Tuning a nanobody against a ribonuclease P protein

The target was the ribonuclease P protein component from the Parcubacteria group: MLAKKYRLPVHKIFKIRGRTSGNNYFSVKITGNTLGFNRFGAVIGAKVSKKAVVRNKLRRLIFNTVRQNYKNMESPSGLDVLIIMKPAAVNLSEQEIKNLIIGALQRYVQ

The starting design was a nanobody, numbered here sequentially along its chain: EVQLVESGGGLVQPGGSLRLSCAASGRTLSSAVIAWFRQAPGQEREFVAGIHFLEKKTLYADSVRGRFTNSRDNSKNTLYLQMNSLRAEDTAVYYCAADYFGPSDRMSDESQYLYWGQGTLVTVSS

Structure prediction before any mutation:
Amino acid sequence: MLAKKYRLPVHKIFKIRGRTSGNNYFSVKITGNTLGFNRFGAVIGAKVSKKAVVRNKLRRLIFNTVRQNYKNMESPSGLDVLIIMKPAAVNLSEQEIKNLIIGALQRYVQ
Amino acid sequence: EVQLVESGGGLVQPGGSLRLSCAASGRTLSSAVIAWFRQAPGQEREFVAGIHFLEKKTLYADSVRGRFTNSRDNSKNTLYLQMNSLRAEDTAVYYCAADYFGPSDRMSDESQYLYWGQGTLVTVSS
């Protein structure tokens, strides 16, 4: 699981105003921070799954994917990054989801 | 990390055929959006053909529709561009480009592609 230091606090998730970019499966909101490291949030809405257990499993998948790649992506500038899963992503395999998250990290977080 | 290498360019007569290859390393193409672009001498680079594998969408530029076909070999992590009925105006350097997050409605936008190959020259001449 991604360490709490690198997770967006809940109160920040609703206030993030950064640029929104995305595809059919995920949206990404990004804004600068002053911390010298990146923070990540994950939102999976009820339209993706009505079952909280499924949404929590998907959230853990996203954070574990970030954790596995974040070790190599420490940045001198810090970003607050919110990853929002869209309903179409429910039909993707776990590996396809991981690949898309890695692609987002490569494009926006470096 | 991710590298794209084009091959298969060469000299061909009008009406002839050629198959270009784009070999990818570092990541599988199965979750990519990947496209061919070309640049003729003195011209801006232009979109030729693209595939978004997850969205299962294919797009061809009007100038090549019906003559060019994308295909892939999953075992070789390679995209092919079959070019038939070649014309002098198809003469260009052909580039393969890939991205692992981009949407299918921007496949023709070269600025959306993070990874690019070096290009392979196709000359269509008598």
């Amino acid at each position: 699981m991604l360490a709490k230091k690198y997770r967006l606090p809940v109160h920040k998730i609703f206030k993030i105003r950064g640029r929104t970019s995305g595809n059919n499966y995920f949206s990404v909101k990004i804004t600068g921070n002053t911390l010298g490291f990146n923070r990540f949030g994950a939102v999976i809405g009820a339209k993706v799954s009505k079952k909280a257990v499924v949404r929590n499993k998907l959230r853990r998948l996203i954070f574990n994917t970030v954790r596995q790649n974040y070790k190599n992506m420490e940045s001198p500038s810090g970003l607050d990054v919110l990853i929002i899963m869209k309903p179409a992503a429910v039909n993707l395999s776990e590996q396809e989801i991981k690949n898309l998250i890695i692609g987002a990290l490569q494009r926006y977080v470096q | 990390e991710v590298q794209l290498v084009e091959s298969g360019g060469g000299l061909v007569q009008p009406g002839g055929s050629l198959r270009l290859s784009c070999a990818a390393s570092g990541r599988t193409l199965s979750s990519a959006v990947i496209a061919w672009f070309r640049q003729a001498p003195g011209q801006e680079r232009e979109f030729v053909a693209g595939i978004h594998f997850l969205e299962k969408k294919t797009l061809y530029a009007d100038s090549v529709r019906g003559r060019f076909t994308n295909s892939r070999d999953n075992s070789k992590n390679t995209l092919y561009l079959q070019m038939n009925s070649l014309r002098a105006e198809d003469t260009a350097v052909y580039y393969c480009a890939a991205d692992y997050f981009g949407p299918s409605d921007r496949m023709s936008d070269e600025s959306q592609y993070l990874y690019w190959g070096q290009g392979t020259l196709v000359t269509v001449s008598s």

Every structure and every effect on binding described here was computed, not measured.

The nanobody sat against a target helix and the strands and loop beside it. From CDR1, R27 and S31 hydrogen-bonded to the helix at N99, with R27 also reaching I102 and Q106. From CDR2, L54 and E55 lay against the target's Y25. In CDR3, D99 formed a salt bridge with the target's R107, while F101 nestled among the target's G22, N23, F26, V28, G103, A104 and Y108. Each candidate was built from the best design so far, called the reference, and compared with it.

1. In the Y100F variant, predicted recognition of the target was better. This CDR3 tyrosine had only grazed the target's N99, L100 and G103, and phenylalanine did the same while also brushing Q106. The contacts hardly explain the gain, though losing the hydroxyl may have suited a partly nonpolar helix face. The candidate became the reference.

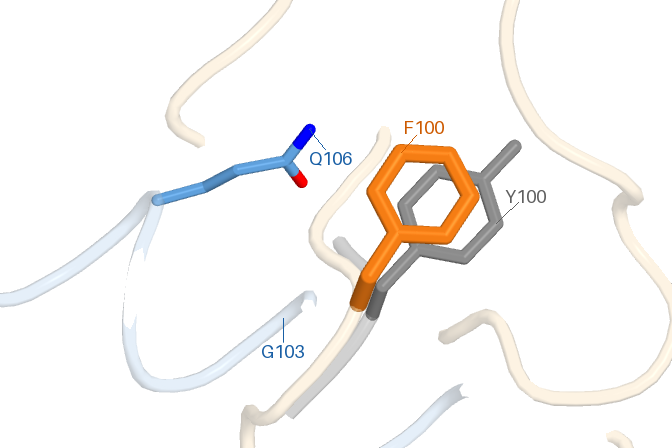
Y100F beside the target's G103 and Q106, with the old side chain in gray, the new one in orange and target residues in blue. Only one of the repeated predictions is pictured each time, with dashes for its possible hydrogen bonds; some don't hold up in repeat predictions, and the text doesn't count them.

2. For the F100H variant, we'd expect binding far weaker than the reference's. Phenylalanine had rested lightly on the target helix, but with histidine the nanobody had no reliable placement. A smaller, more polar ring was apparently a poor substitute.

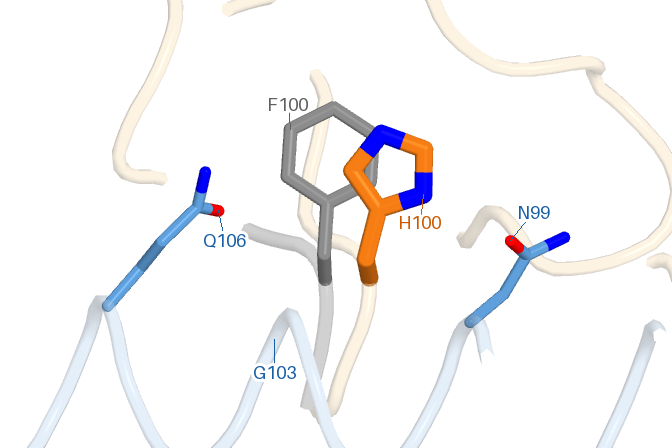
F100H with the target's N99, G103 and Q106.

3. After T28F, the modelled interface was much less stable. The CDR1 threonine had skimmed the target's N99, whereas phenylalanine found no lasting partner. So small a lost contact does not explain the drop, and the bulky ring may have disturbed the loop.

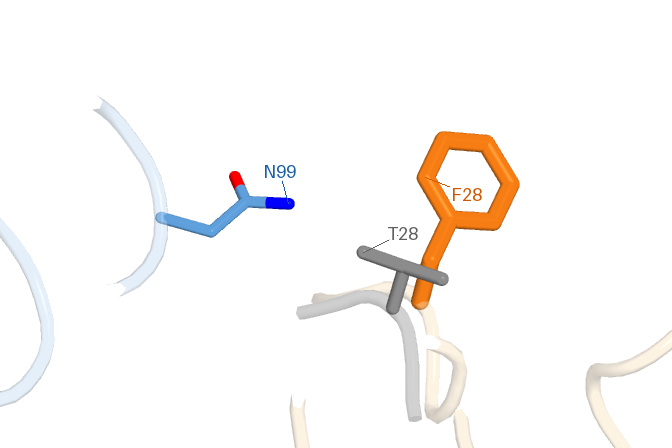
T28F near the target's N99.

4. Variant F100S was predicted to lower affinity sharply. The ring's light contacts with the target's N99, L100, G103 and Q106 gave way to an uncertain pose. Serine is small and polar, so it probably could not fill the space the ring had occupied.

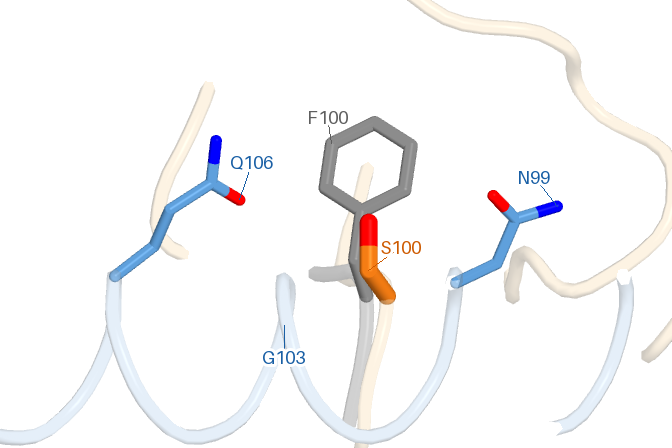
F100S with the target's N99, G103 and Q106.

5. With Y115N, computed recognition of the target was poorer. Asparagine kept this CDR3 position's hydrogen bond to the target's Q106, and the binder's L114 gained packing against R107. However, the binder's R27 lost its own bond to Q106, suggesting that the tyrosine had helped organize its surroundings.

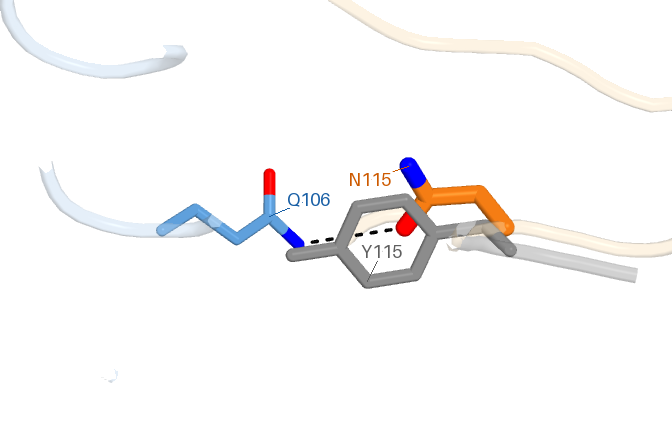
Y115N beside the target's Q106.

6. For L54V together with L114Y, expected binding fell far below the reference's. The binder's L54 had packed against the target's Y25, E96 and L100, with a backbone hydrogen bond to Y25, while L114 had leaned on Q106. The candidate had no dependable pose. Shortening one leucine or enlarging the other could each have spoiled the fit.

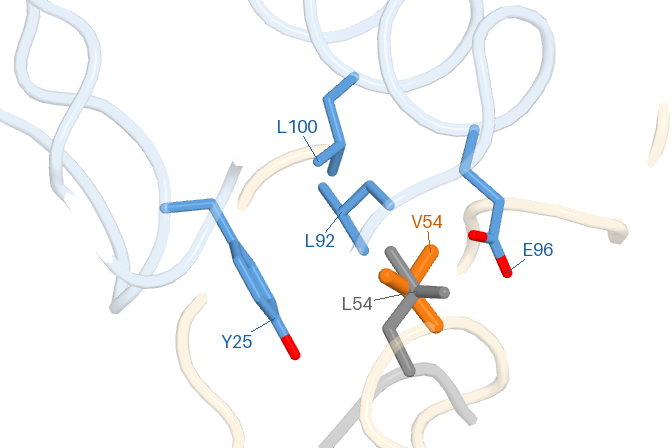
L54V among the target's Y25, L92, E96 and L100.

7. The interface after L54N and G102K was predicted to be far less stable. The binder's L54 had covered a largely hydrophobic patch and G102 had just reached the target's N23, but the new complex could not be placed with confidence. Asparagine brought polarity to that patch and lysine added bulk to CDR3, so either might have been responsible.

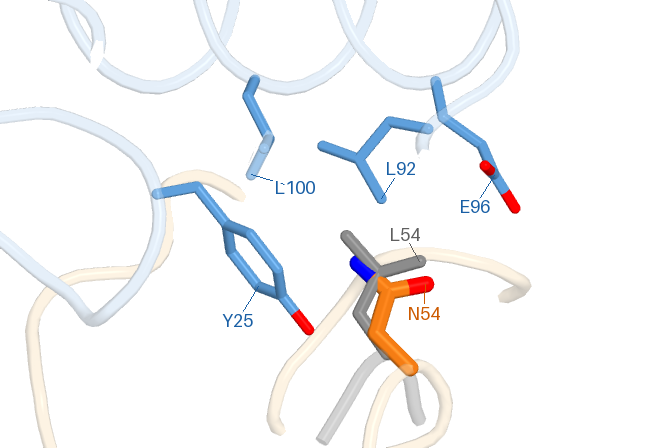
L54N, laid onto the earlier design's pose, with the target's Y25, L92, E96 and L100.

8. The pairing of D99P and F100L was computed to be strongly affinity-lowering, and it yielded no trustworthy pose. Proline could not supply the aspartate's salt bridge to the target's R107 and would restrict the backbone, while leucine removed the aromatic ring next to the helix. Their separate effects remained unknown.

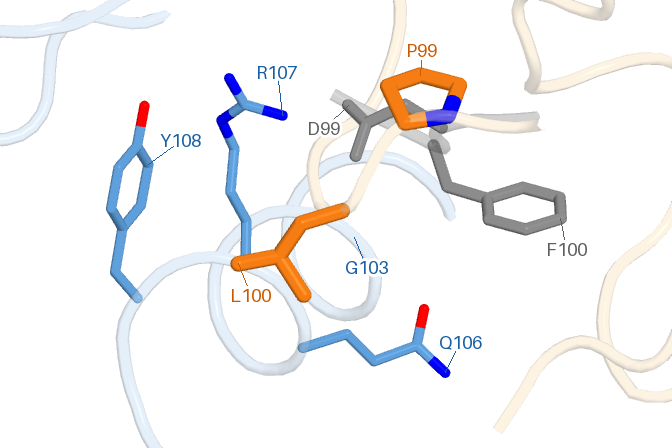
D99P and F100L, laid onto the earlier design's pose, with the target's G103, Q106, R107 and Y108.

9. In the D99E variant, modelled recognition was poorer. Glutamate preserved both the packing and the salt bridge with the target's R107, but the binder's L114 shifted its contact from Q106 to R107. The charge was unchanged, so the extra length may have nudged the local fit.

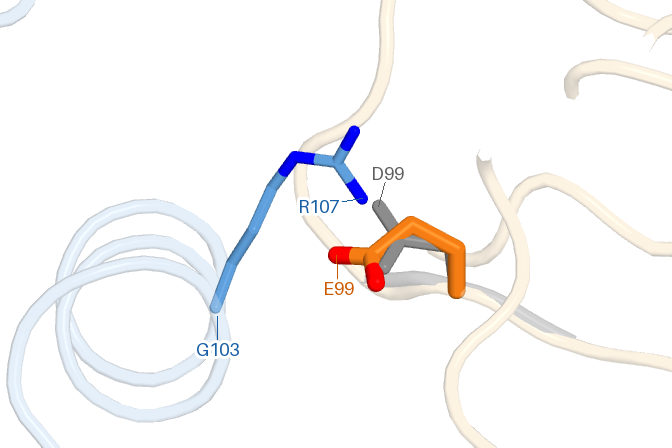
D99E with the target's G103 and R107.

10. For G102F, we'd expect much weaker binding than the reference's. Glycine had made only a faint contact with the target's N23, and phenylalanine left the pose unresolved. As the earlier lysine had also hinted, this spot beside the binder's F101 may need glycine's small size or backbone freedom.

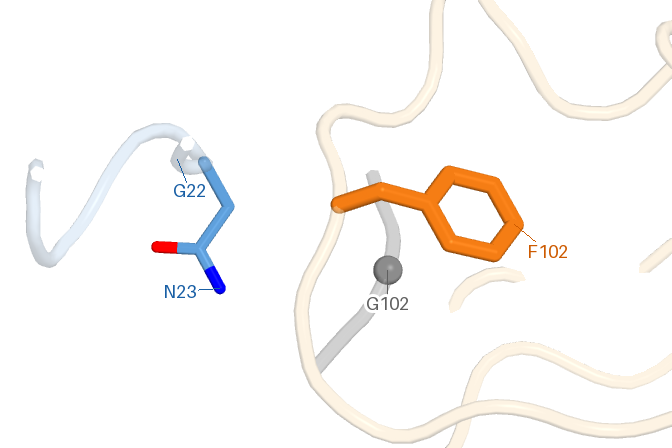
G102F near the target's G22 and N23.

11. Following R27S, the predicted interface was less stable. The CDR1 arginine had hydrogen-bonded to the backbone of the target's N99, packed against I102 and bonded to Q106. Serine held no consistent contact, presumably because it was too short to reach along the helix.

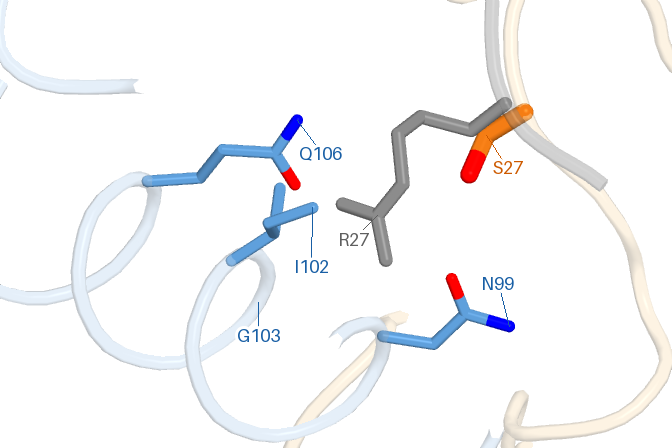
R27S with the target's N99, I102, G103 and Q106.

12. The variant carrying S31V and A32G was predicted to enhance affinity greatly. In the reference, S31 had only brushed the target's N99 and L100, whereas valine packed against both. Position 32 had no regular target contact before or after. The binder's S30 gained a hydrogen bond to N99, while L54 lost its backbone bond to Y25. Valine's nonpolar surface plausibly suited the helix and glycine may have let CDR1 adjust, but neither was tested alone. Both were carried into the new reference.

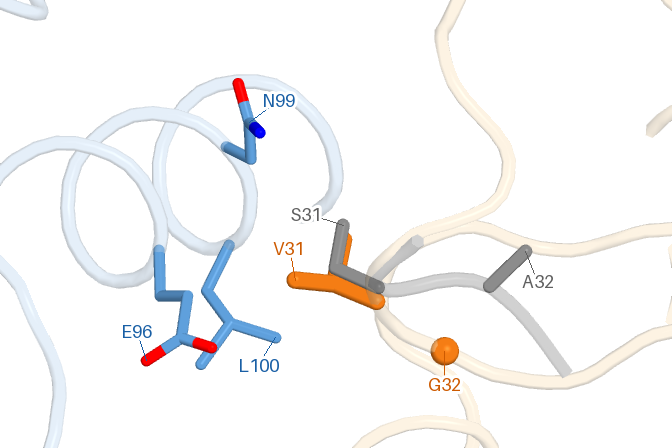
S31V and A32G with the target's E96, N99 and L100.

13. With H52R, computed recognition was better. The CDR2 histidine had grazed the target's Y25, and arginine had no persistent target contact, so the benefit was probably indirect. The binder's E55 gained a hydrogen bond to N24, and S104 formed a backbone-to-backbone bond with G22. Its P103 moved from the target's N23 to R107, and F101 lost packing against the target's L100. This candidate became the reference.

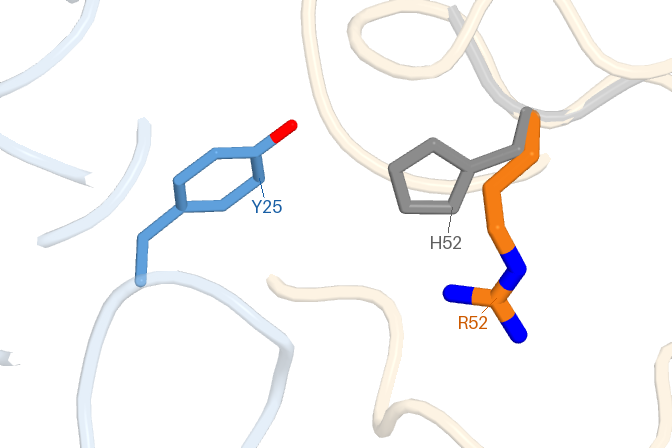
H52R near the target's Y25.

14. For R27L, expected binding was far weaker than the reference's. Leucine only skimmed the target's N99, I102 and Q106, without arginine's hydrogen bonds. Farther off, the binder's D99 and F101 lost packing against R107, and S104 lost its bond to G22. Together with the serine result, this suggested that the position needed both reach and hydrogen-bond donors.

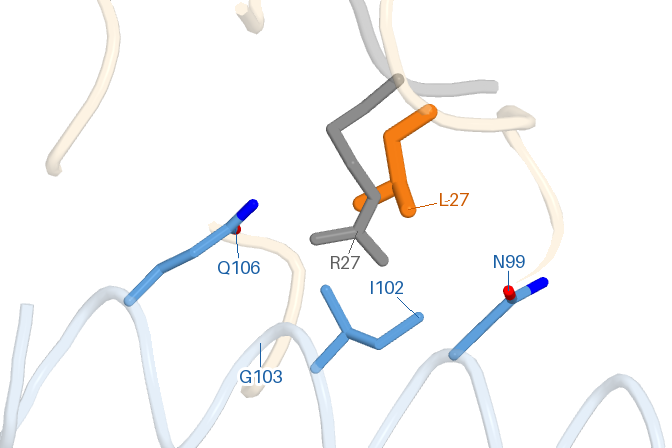
R27L with the target's N99, I102, G103 and Q106.

15. After S104N, the modelled interface was about as stable as before. Serine's backbone bond with the target's G22 dwindled to a light touch with asparagine, so that bond seemed dispensable. The reference kept its serine.

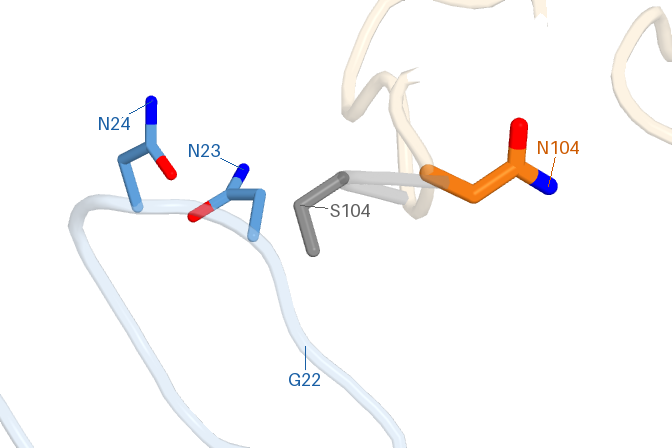
S104N beside the target's G22, N23 and N24.

16. Variant F100K was predicted to reduce affinity heavily. Lysine made firmer contacts than phenylalanine had, packing on the target's G103 and hydrogen-bonding to Q106, and the binder's L114 gained packing on R107. Yet the binder's R27 lost its bonds to N99 and Q106, and P103 lost its contact with R107. The new positive charge may have competed with R27, costing more than it added.

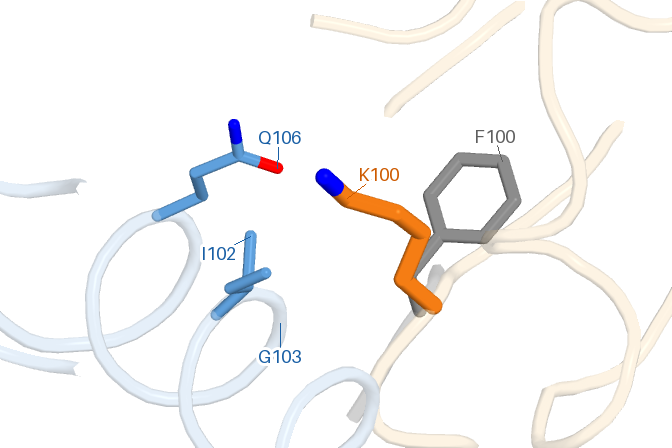
F100K with the target's I102, G103 and Q106.

The best design overall was candidate 13, carrying Y100F, S31V, A32G and H52R: EVQLVESGGGLVQPGGSLRLSCAASGRTLSVGVIAWFRQAPGQEREFVAGIRFLEKKTLYADSVRGRFTNSRDNSKNTLYLQMNSLRAEDTAVYYCAADFFGPSDRMSDESQYLYWGQGTLVTVSS

Its interface was modelled with confidence, and its predicted binding was far better than the starting design's.

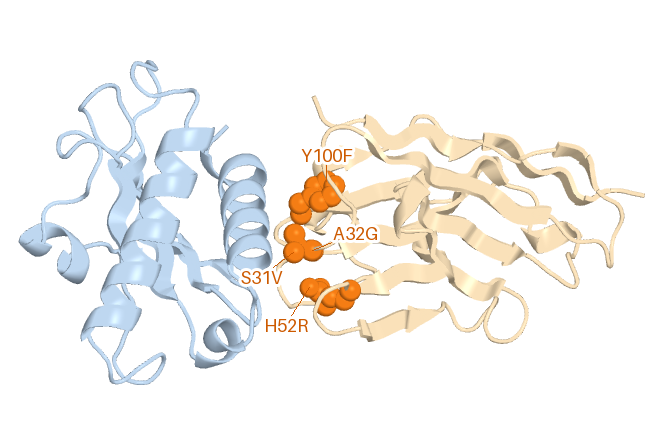
The final complex, with the target in pale blue, the binder in pale orange and side chains that differ from the start as orange spheres.

For this target, the predictions favored a binder that gripped the helix from N99 to R107 and filled the neighboring hydrophobic hollow. That meant arginine at binder position 27 for the target's N99, I102 and Q106, aspartate at 99 for R107, and tyrosine at 115 beside Q106. Phenylalanine at 101 occupied the hollow and leucine at 54 covered the target's Y25, L92, E96 and L100, although the first was never replaced and the second never alone. The models also preferred a nonpolar aromatic ring at binder position 100, valine at 31 paired with glycine at 32, and arginine at 52, while 104 accepted serine or asparagine. They argued against bulky rings at 28 or 102, shorter side chains at 27, a longer acid at 99, and small polar or charged replacements at 100.